# Designing a minibinder against rubrerythrin

The target is rubrerythrin from Clostridium.

Target sequence: MEYNSNSEADNRIFLEVIENMNEVFLDERRDLLYYEYLASLAPTAKEREAIYSIMKEKRLFRKMYEELTGIDISNKAEETLVMSESYLSGISELIDREEIKVSRYKEIGEGFPAGSPYKYMMCNIIANKLNHITQLNSILYVNNMINNLIMNENHIDGDTDHFTLDD

Starting binder: SRERPLDLRNREDLERLLVLPLLFAGYDPNAPPEDIVPVPFPSDGEVVPVKRAAYEVMRRIAAARGIDLDDAARRLGLEVRR

This is the structural model for those sequences.
């Protein structure tokens, strides 16, 4: 069956698709400066490469959108971004920001009709972002474990003669 | 840059809307190579790894609308290697 446009209703859906996708890719572009800053603070090459991997996918997604639509997200005005003083608080803030985006992107996807290719697109964009959140949480977890070990070691060395555990 | 608003009645713009979800819905950098249709960008040759199953689904969706997805992608500058 050939595509039959009810031009008024289809144009409304079409404009909604573009407005939502512009929001998505502007959000992703805004975060790239923050990711780059945190990569510069990463204490290990493994953590830095994990951050770079996320940045690479964000750049690819923006490029896919810009090349297909002709819309220039890269040329839009940027908001001022407040950078965290510490690596771990910055990672935690980034996780919070990405979780807010997941909630927003779910709302966008729910607005598309069942079976719409844009619903499938939003699902995969969300799945990709959830993977990024998992990677960032792994960074936070490992660093918190290390900090807890240092704090326990200082406690053992400092004020007490007690041992934490013999085994 | 885009000079005019996208318009669904324009064939090229309709094709952009059908090709756009192909790349995003199908993107999977971790799938085995035999399950991937590589889609190189003409601007720099960077390859988007698209799941073959997703590509085939999108081809059927486009065909139901009278659109040859391979042809639409080519007109937009994407050379899909099958």
């Amino acid at each position: 069956m050939e595509y039959n446009s009810n031009s008024e209703a289809d144009n409304r859906i079409f404009l909604e698709v573009i407005e939502n996708m512009n929001e998505v890719f502007l959000d992703e572009r805004r975060d790239l400066l923050y990711y780059e800053y945190l990569a510069s603070l990463a204490p290990t090459a493994k953590e830095r490469e994990a951050i770079y991997s996320i940045m690479k996918e964000k750049r690819l997604f923006r490029k896919m959108y810009e090349e297909l639509t002709g819309i220039d997200i890269s040329n839009k005005a940027e908001e001022t971004l407040v950078m965290s003083e510490s690596y771990l608080s910055g990672i935690s803030e980034l996780i919070d920001r990405e979780e807010i985006k997941v909630s927003r992107y779910k709302e966008i996807g729910e607005g598309f009709p069942a079976g719409s290719p844009y619903k499938y697109m939003m699902c995969n964009i969300i799945a990709n972002k959830l993977n990024h959140i998992t990677q960032l949480n792994s960074i936070l977890y490992v660093n918190n474990m290390i900090n807890n070990l240092i704090m326990n070691e200082n406690h053992i060395d400092g004020d007490t003669d007690h041992f934490t555990l013999d085994d | 840059s885009r000079e005019r608003p996208l318009d669904l009645r324009n064939r090229e713009d309709l094709e952009r809307l059908l090709v756009l979800p192909l790349l995003f819905a199908g993107y999977d950098p971790n799938a085995p190579p035999e399950d991937i249709v590589p889609v190189p960008f003409p601007s720099d040759g960077e390859v988007v790894p698209v799941k073959r199953a997703a590509y085939e689904v999108m081809r059927r969706i486009a065909a139901a609308r009278g659109i040859d997805l391979d042809d639409a992608a080519r007109r937009l500058g994407l050379e899909v290697r099958r």

All structures and binding effects described here are computed, and none has been measured.

## The first helix, first strand and second helix

Step 1 changes binder leucine 17 to isoleucine and phenylalanine 41 to tryptophan. Leu17 lies in the first helix against target Phe14 and Tyr118, while Phe41, on the first strand, covers target Leu60, Lys63, Met64 and Glu67. The pair is predicted to strengthen binding and becomes the baseline.

Ile17 stops packing against Tyr118 but keeps its backbone hydrogen bond there. Trp41 trades Leu60 for target Leu68 and hydrogen-bonds to Glu67. Its larger ring, with an NH donor, may suit this partly charged surface, though neither substitution is tested alone.

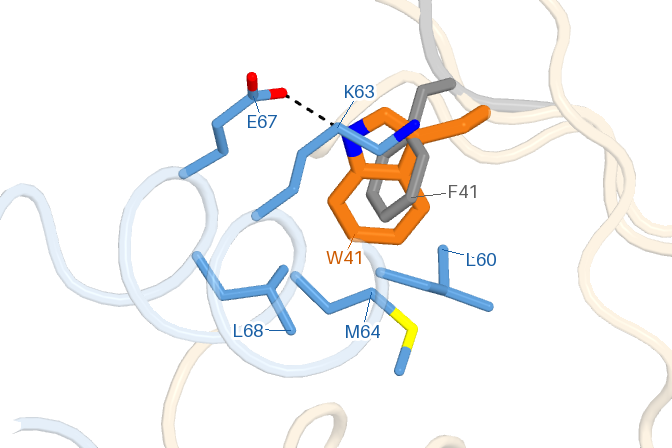
Phenylalanine 41 to tryptophan beside target Leu60, Lys63, Met64, Glu67 and Leu68, with the old side chain gray, the new one orange and the target's residues blue. Dashes in these pictures mark polar contacts in a single prediction; only those that persist from model to model count as bonds in the text.

Step 2 takes binder methionine 58, which rests on target Pro117 from the second helix, to histidine. This ranks better and is carried forward. His58 only grazes Pro117, so the contacts do not explain the gain.

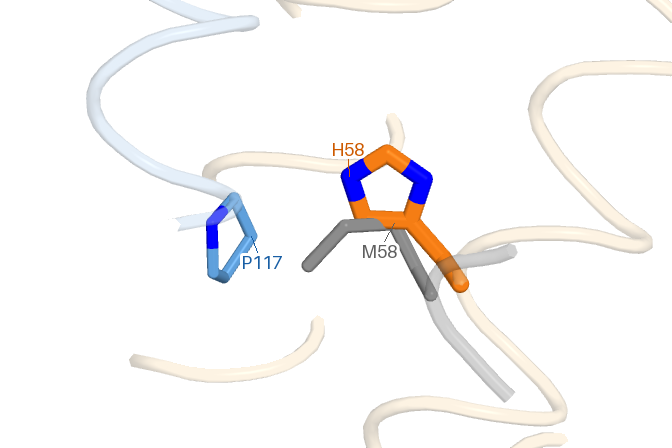
Methionine 58 to histidine near target Pro117.

## The end of the first helix

Step 3 combines binder phenylalanine 24 to valine, glycine 26 to serine and serine 43 to arginine. Phe24 sits among target Phe25, Phe61, Met64, Tyr65, Met121 and Ile125. Gly26 brushes target Asn124, and Ser43, in a loop, hydrogen-bonds to target Glu67. The variant comes out far behind in the prediction, and the baseline stands.

Val24 no longer reaches Phe25, Met64 or Tyr65, Arg43 finds no lasting partner, and binder Ala25 loses its backbone hydrogen bond to Asn124. An underfilled hydrophobic pocket is a plausible cause, but the other substitutions may contribute.

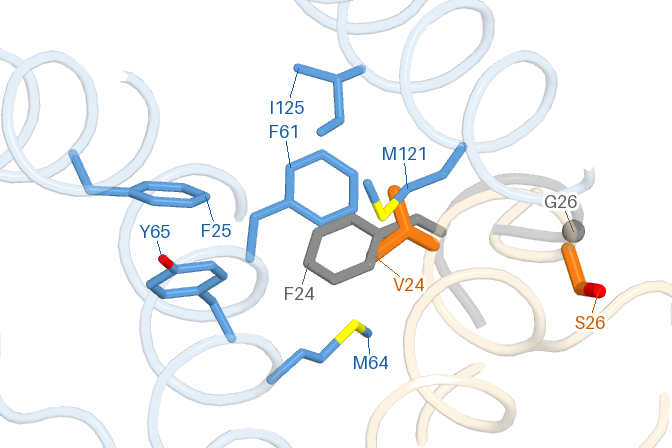
Phenylalanine 24 to valine and glycine 26 to serine, with target Phe25, Phe61, Met64, Tyr65, Met121 and Ile125.

In step 4, binder leucine 23 goes to asparagine and leucine 76 to alanine. Leu23 packs against target Met64, while Leu76, in the third helix, skims target Leu68. Predicted binding weakens sharply, and the pair is dropped. The variant cannot be placed reliably on the target. An amide may be a poor partner for methionine, and shrinking Leu76 could loosen the binder's fold.

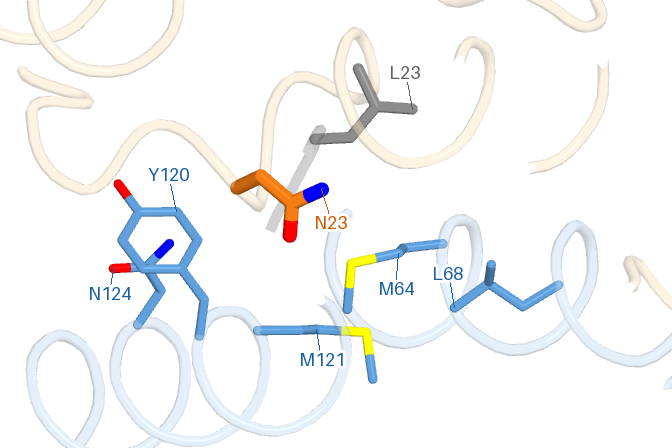
Leucine 23 to asparagine, with target Met64, Leu68, Tyr120, Met121 and Asn124.

## The N-terminal loop and start of the first helix

Step 5 changes binder arginine 9 to proline in the N-terminal loop and arginine 11 to alanine in the first helix. Neither arginine holds a steady contact with the target. The design ranks far worse and is set aside. Its binding position is uncertain, and no direct contact accounts for the result; proline's constrained backbone or the loss of charge might.

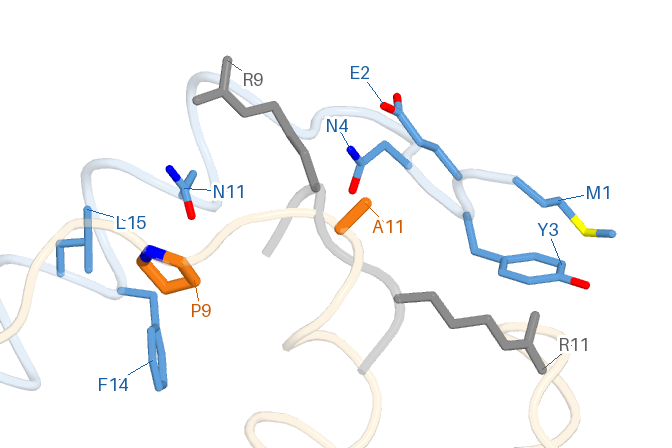
Arginine 9 to proline and arginine 11 to alanine, overlaid on the baseline pose near target Tyr3, Asn11, Phe14 and Leu15.

Step 6 pairs binder arginine 11 to leucine with isoleucine 17 to valine. Arg11 has no regular target partner, whereas in this baseline Ile17 packs against target Phe14 and Tyr118. The combination is predicted to be very harmful and is not kept. No dependable pose emerges. Valine may be too short for those aromatic rings, although losing Arg11 could matter as much.

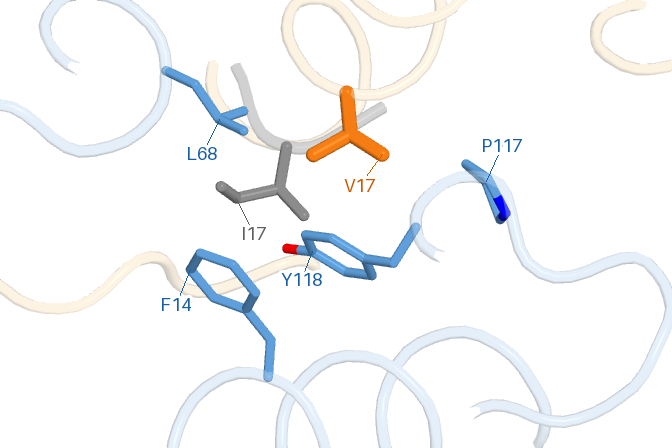
Isoleucine 17 to valine, with target Phe14, Leu68, Pro117 and Tyr118.

Step 7 makes two loop substitutions, binder arginine 2 to threonine and leucine 6 to lysine. Arg2 lightly touches target Gly70, and Leu6 lies against target Leu15 and Thr69. In the prediction the variant falls well behind the baseline, which stays. Its placement is unresolved, perhaps because lysine brings a charge to a largely nonpolar contact.

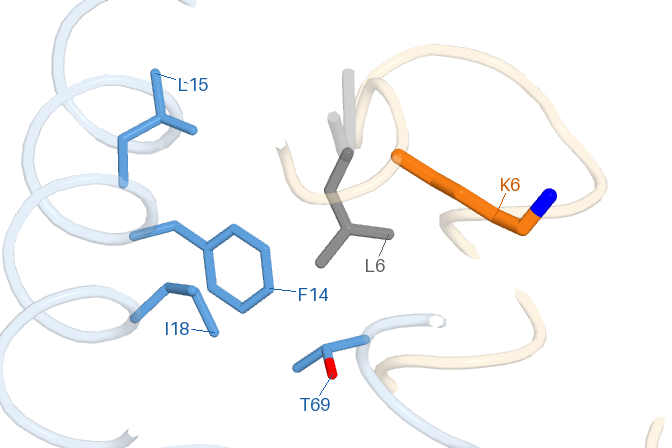
Leucine 6 to lysine, with target Phe14, Leu15, Ile18 and Thr69.

Step 8 changes only binder leucine 8, which packs against target Asn11, to arginine. It is predicted to weaken binding greatly and is discarded.

Arg8 makes no persistent contact. Binder Val48 picks up target Leu60, but binder Leu6, Leu20 and Ile61 lose target Thr69, Met121 and Pro117, respectively. This spread suggests that Leu8 helps seat the loop and the binder around it.

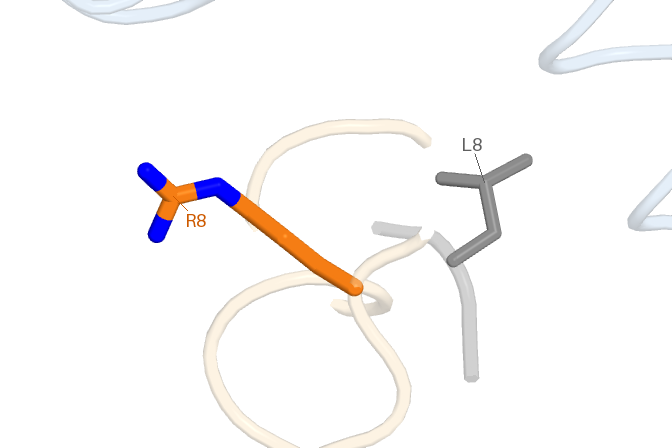
Leucine 8 to arginine, with the baseline binder overlaid on the new pose and no target residue near enough to draw.

## The central contacts

Step 9 takes binder arginine 16 to proline, leucine 23 to asparagine and tyrosine 27 to tryptophan. Arg16 hydrogen-bonds to the backbone of target Glu67 and Leu68, and Leu23 touches target Met64. Tyr27, just beyond the first helix, packs against target Glu57, Leu60 and Phe61, hydrogen-bonds to Glu57, and binds target Asn124 through its backbone. The set ranks much worse and is rejected.

There is no trustworthy pose to inspect. Proline cannot donate arginine's hydrogen bonds and may distort the helix, tryptophan lacks tyrosine's hydroxyl, and Asn23 recurs from step 4. Any of these could be responsible.

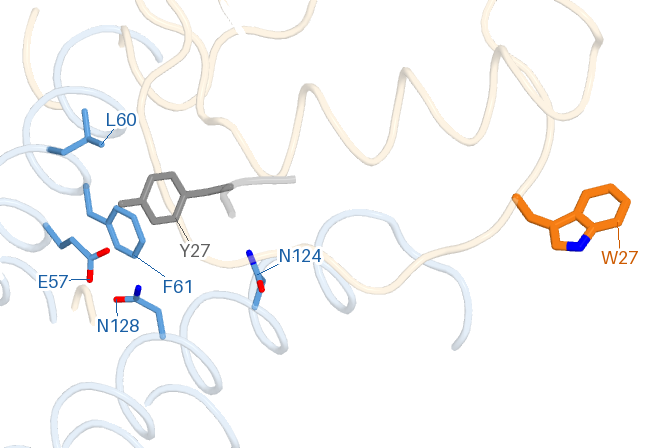
Tyrosine 27 to tryptophan, overlaid on the baseline pose with target Glu57, Leu60, Phe61, Asn124 and Asn128.

Step 10 changes binder leucine 20 to phenylalanine, serine 43 to alanine and glycine 66 to phenylalanine. Leu20 fits against target Tyr65, Leu68 and Met121, Ser43 hydrogen-bonds to target Glu67, and Gly66 is a loop residue without steady target contact. The prediction puts this design far behind, so the baseline holds. How it would dock is unclear. Phe20 may crowd its site, Ala43 has no hydroxyl, and the loop may need glycine's flexibility.

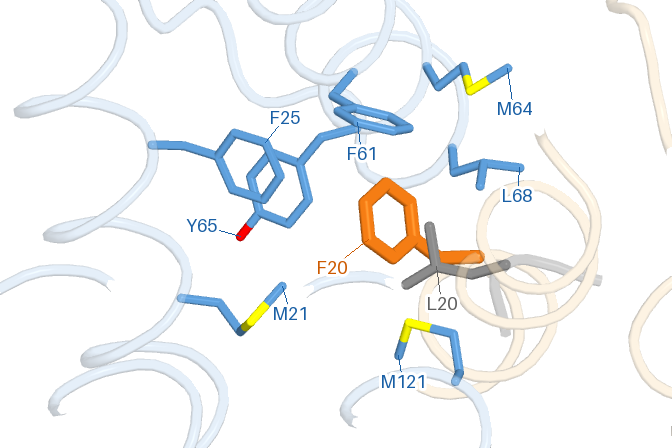
Leucine 20 to phenylalanine, with target Phe25, Phe61, Met64, Tyr65, Leu68 and Met121.

## The edges of the interface

Step 11 substitutes binder arginine 9 to histidine, arginine 11 to tryptophan and arginine 65 to valine. Only Arg65, in the second helix, meets the target, grazing Tyr3. Binding is predicted to be much weaker, and nothing is retained. No convincing pose is found, and so slight a contact does little to explain the drop.

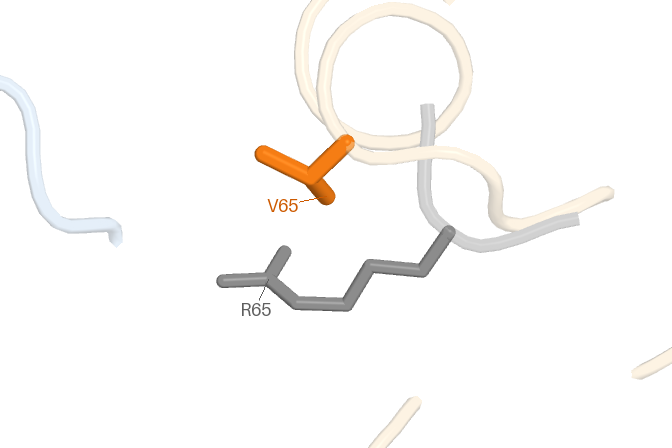
Arginine 65 to valine, overlaid on the baseline pose with no target residue near enough to draw.

In step 12, binder leucine 8 goes to histidine, arginine 11 to methionine and histidine 58 to valine. Leu8 contacts target Asn11, Arg11 has no stable partner, and His58 brushes target Pro117. This variant ranks far below the baseline and is left behind. Its pose is uncertain. A more polar residue at position 8 may unsettle the loop, as in step 8, though here the effect is not isolated.

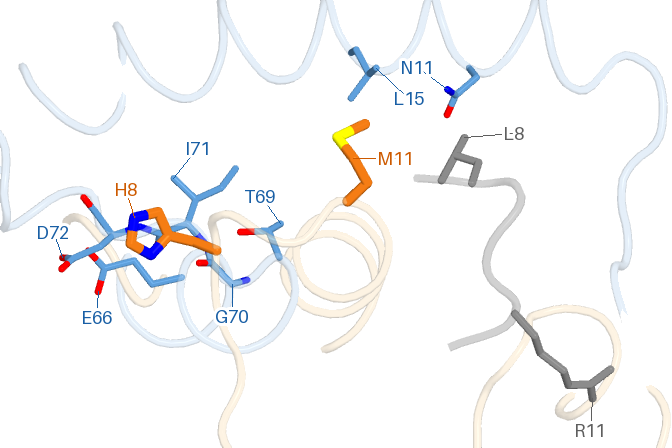
Arginine 11 to methionine and leucine 8 to histidine, overlaid on the baseline pose near target Asn11, Leu15, Glu66 and Thr69.

Step 13 changes binder arginine 9 to asparagine and arginine 65 to leucine. Between them, the arginines make only a glancing contact with target Tyr3. The pair is predicted to be strongly harmful and is not adopted. Again the binder has no reliable placement. The contacts offer little explanation, but these arginines might support the fold or complement the target's overall negative charge.

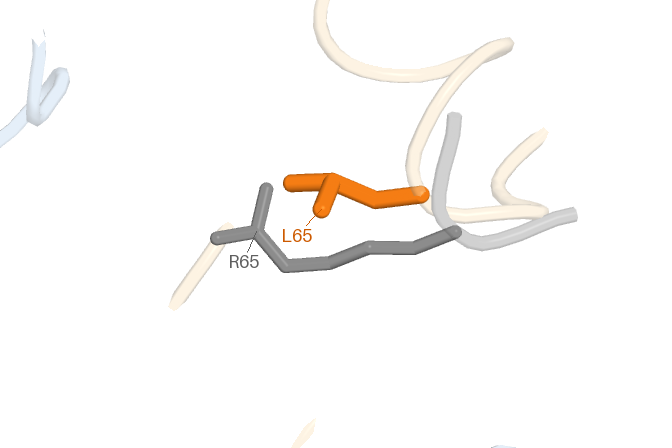
Arginine 65 to leucine, overlaid on the baseline pose with no target residue in range.

## The first helix and its neighbors

Step 14 takes binder isoleucine 17 to leucine, leucine 18 to isoleucine and proline 40 to valine. Ile17 touches target Phe14 and Tyr118, while Leu18 and the strand residue Pro40 have no steady target contacts. The design comes out ahead in the prediction and becomes the baseline.

Leu17 keeps Phe14 and the backbone hydrogen bond to Tyr118, and Ile18 and Val40 still lack target partners. Binder Val19 and Leu23 gain target Leu68, and binder Glu46 gains target Leu60. Meanwhile, binder Trp41 loses Leu68, and both it and Ser43 lose their hydrogen bonds to target Glu67. A subtle repacking may explain the gain, and those bonds appear dispensable.

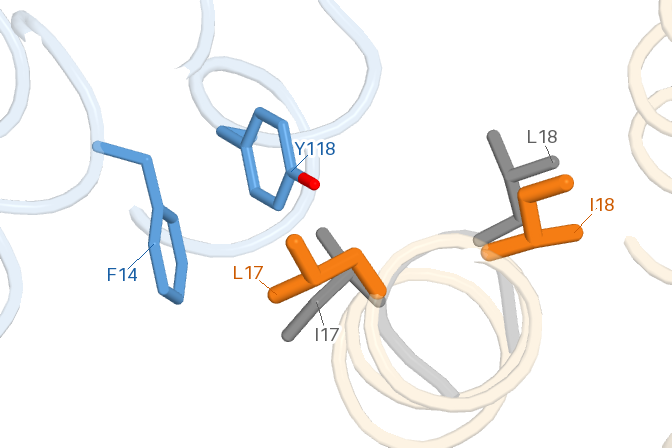
Isoleucine 17 to leucine and leucine 18 to isoleucine, with target Phe14 and Tyr118.

Step 15 changes binder phenylalanine 24 to asparagine, alanine 25 to aspartate and alanine 64 to valine. Phe24 fills the pocket around target Phe61 and Met121, Ala25 packs against target Tyr120, and both hydrogen-bond to target Asn124 through their backbones. Ala64, in the second helix, skims target Met1. The variant ranks far worse and is dropped. No pose is well supported, probably because polar groups are costly to bury here, though the substitutions cannot be separated.

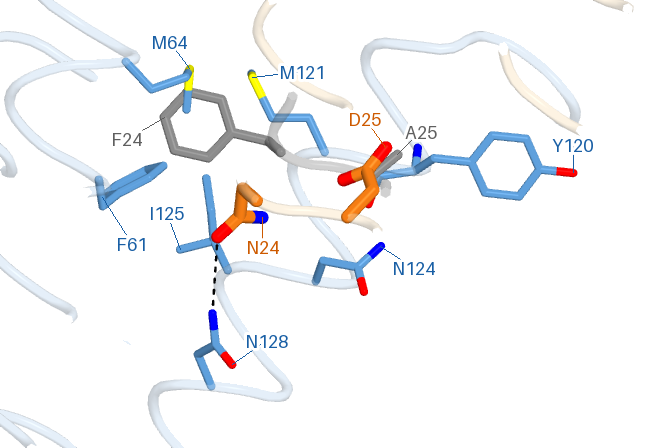
Phenylalanine 24 to asparagine and alanine 25 to aspartate, with target Phe61, Met64, Tyr120, Met121, Asn124 and Ile125.

## What the target asks of a binder

The best design comes from step 14. It carries Ile18, Val40, Trp41 and His58, ranks far better than the start, and has a confidently predicted interface.

Final binder: SRERPLDLRNREDLERLIVLPLLFAGYDPNAPPEDIVPVVWPSDGEVVPVKRAAYEVHRRIAAARGIDLDDAARRLGLEVRR

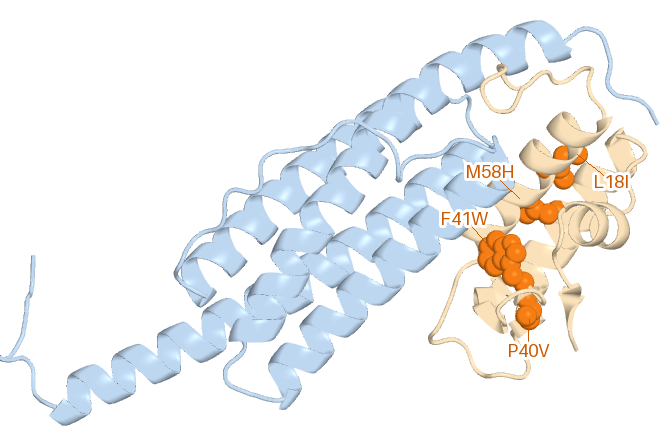
The final complex, with the target pale blue, the binder pale orange and side chains that differ from the start as orange spheres.

The predictions favor a hydrophobic first helix on the binder: Phe24 filling the aromatic and methionine pocket, aliphatic residues at 17, 19, 20 and 23, Pro21 against target Pro117, and a small Ala25. Around it, binder Arg16 bonds to the target backbone, Tyr27 to target Glu57, and the backbone at 24, 25 and 27 to target Asn124. The favored design also has tryptophan at 41 over target Met64, acidic Asp44 paired with target Lys63, and nonpolar Leu6 and Leu8 in the loop.

Single substitutions support histidine over methionine at binder position 58 and leucine over arginine at 8. On the weaker evidence of combined substitutions, the predictions disfavor shrinking Phe24, enlarging Leu20, or putting polar side chains at 6 and 23 to 25. They also suggest caution with binder Arg9, Arg11 and Arg65: these hardly contact the target, yet every variant replacing one ranks far worse.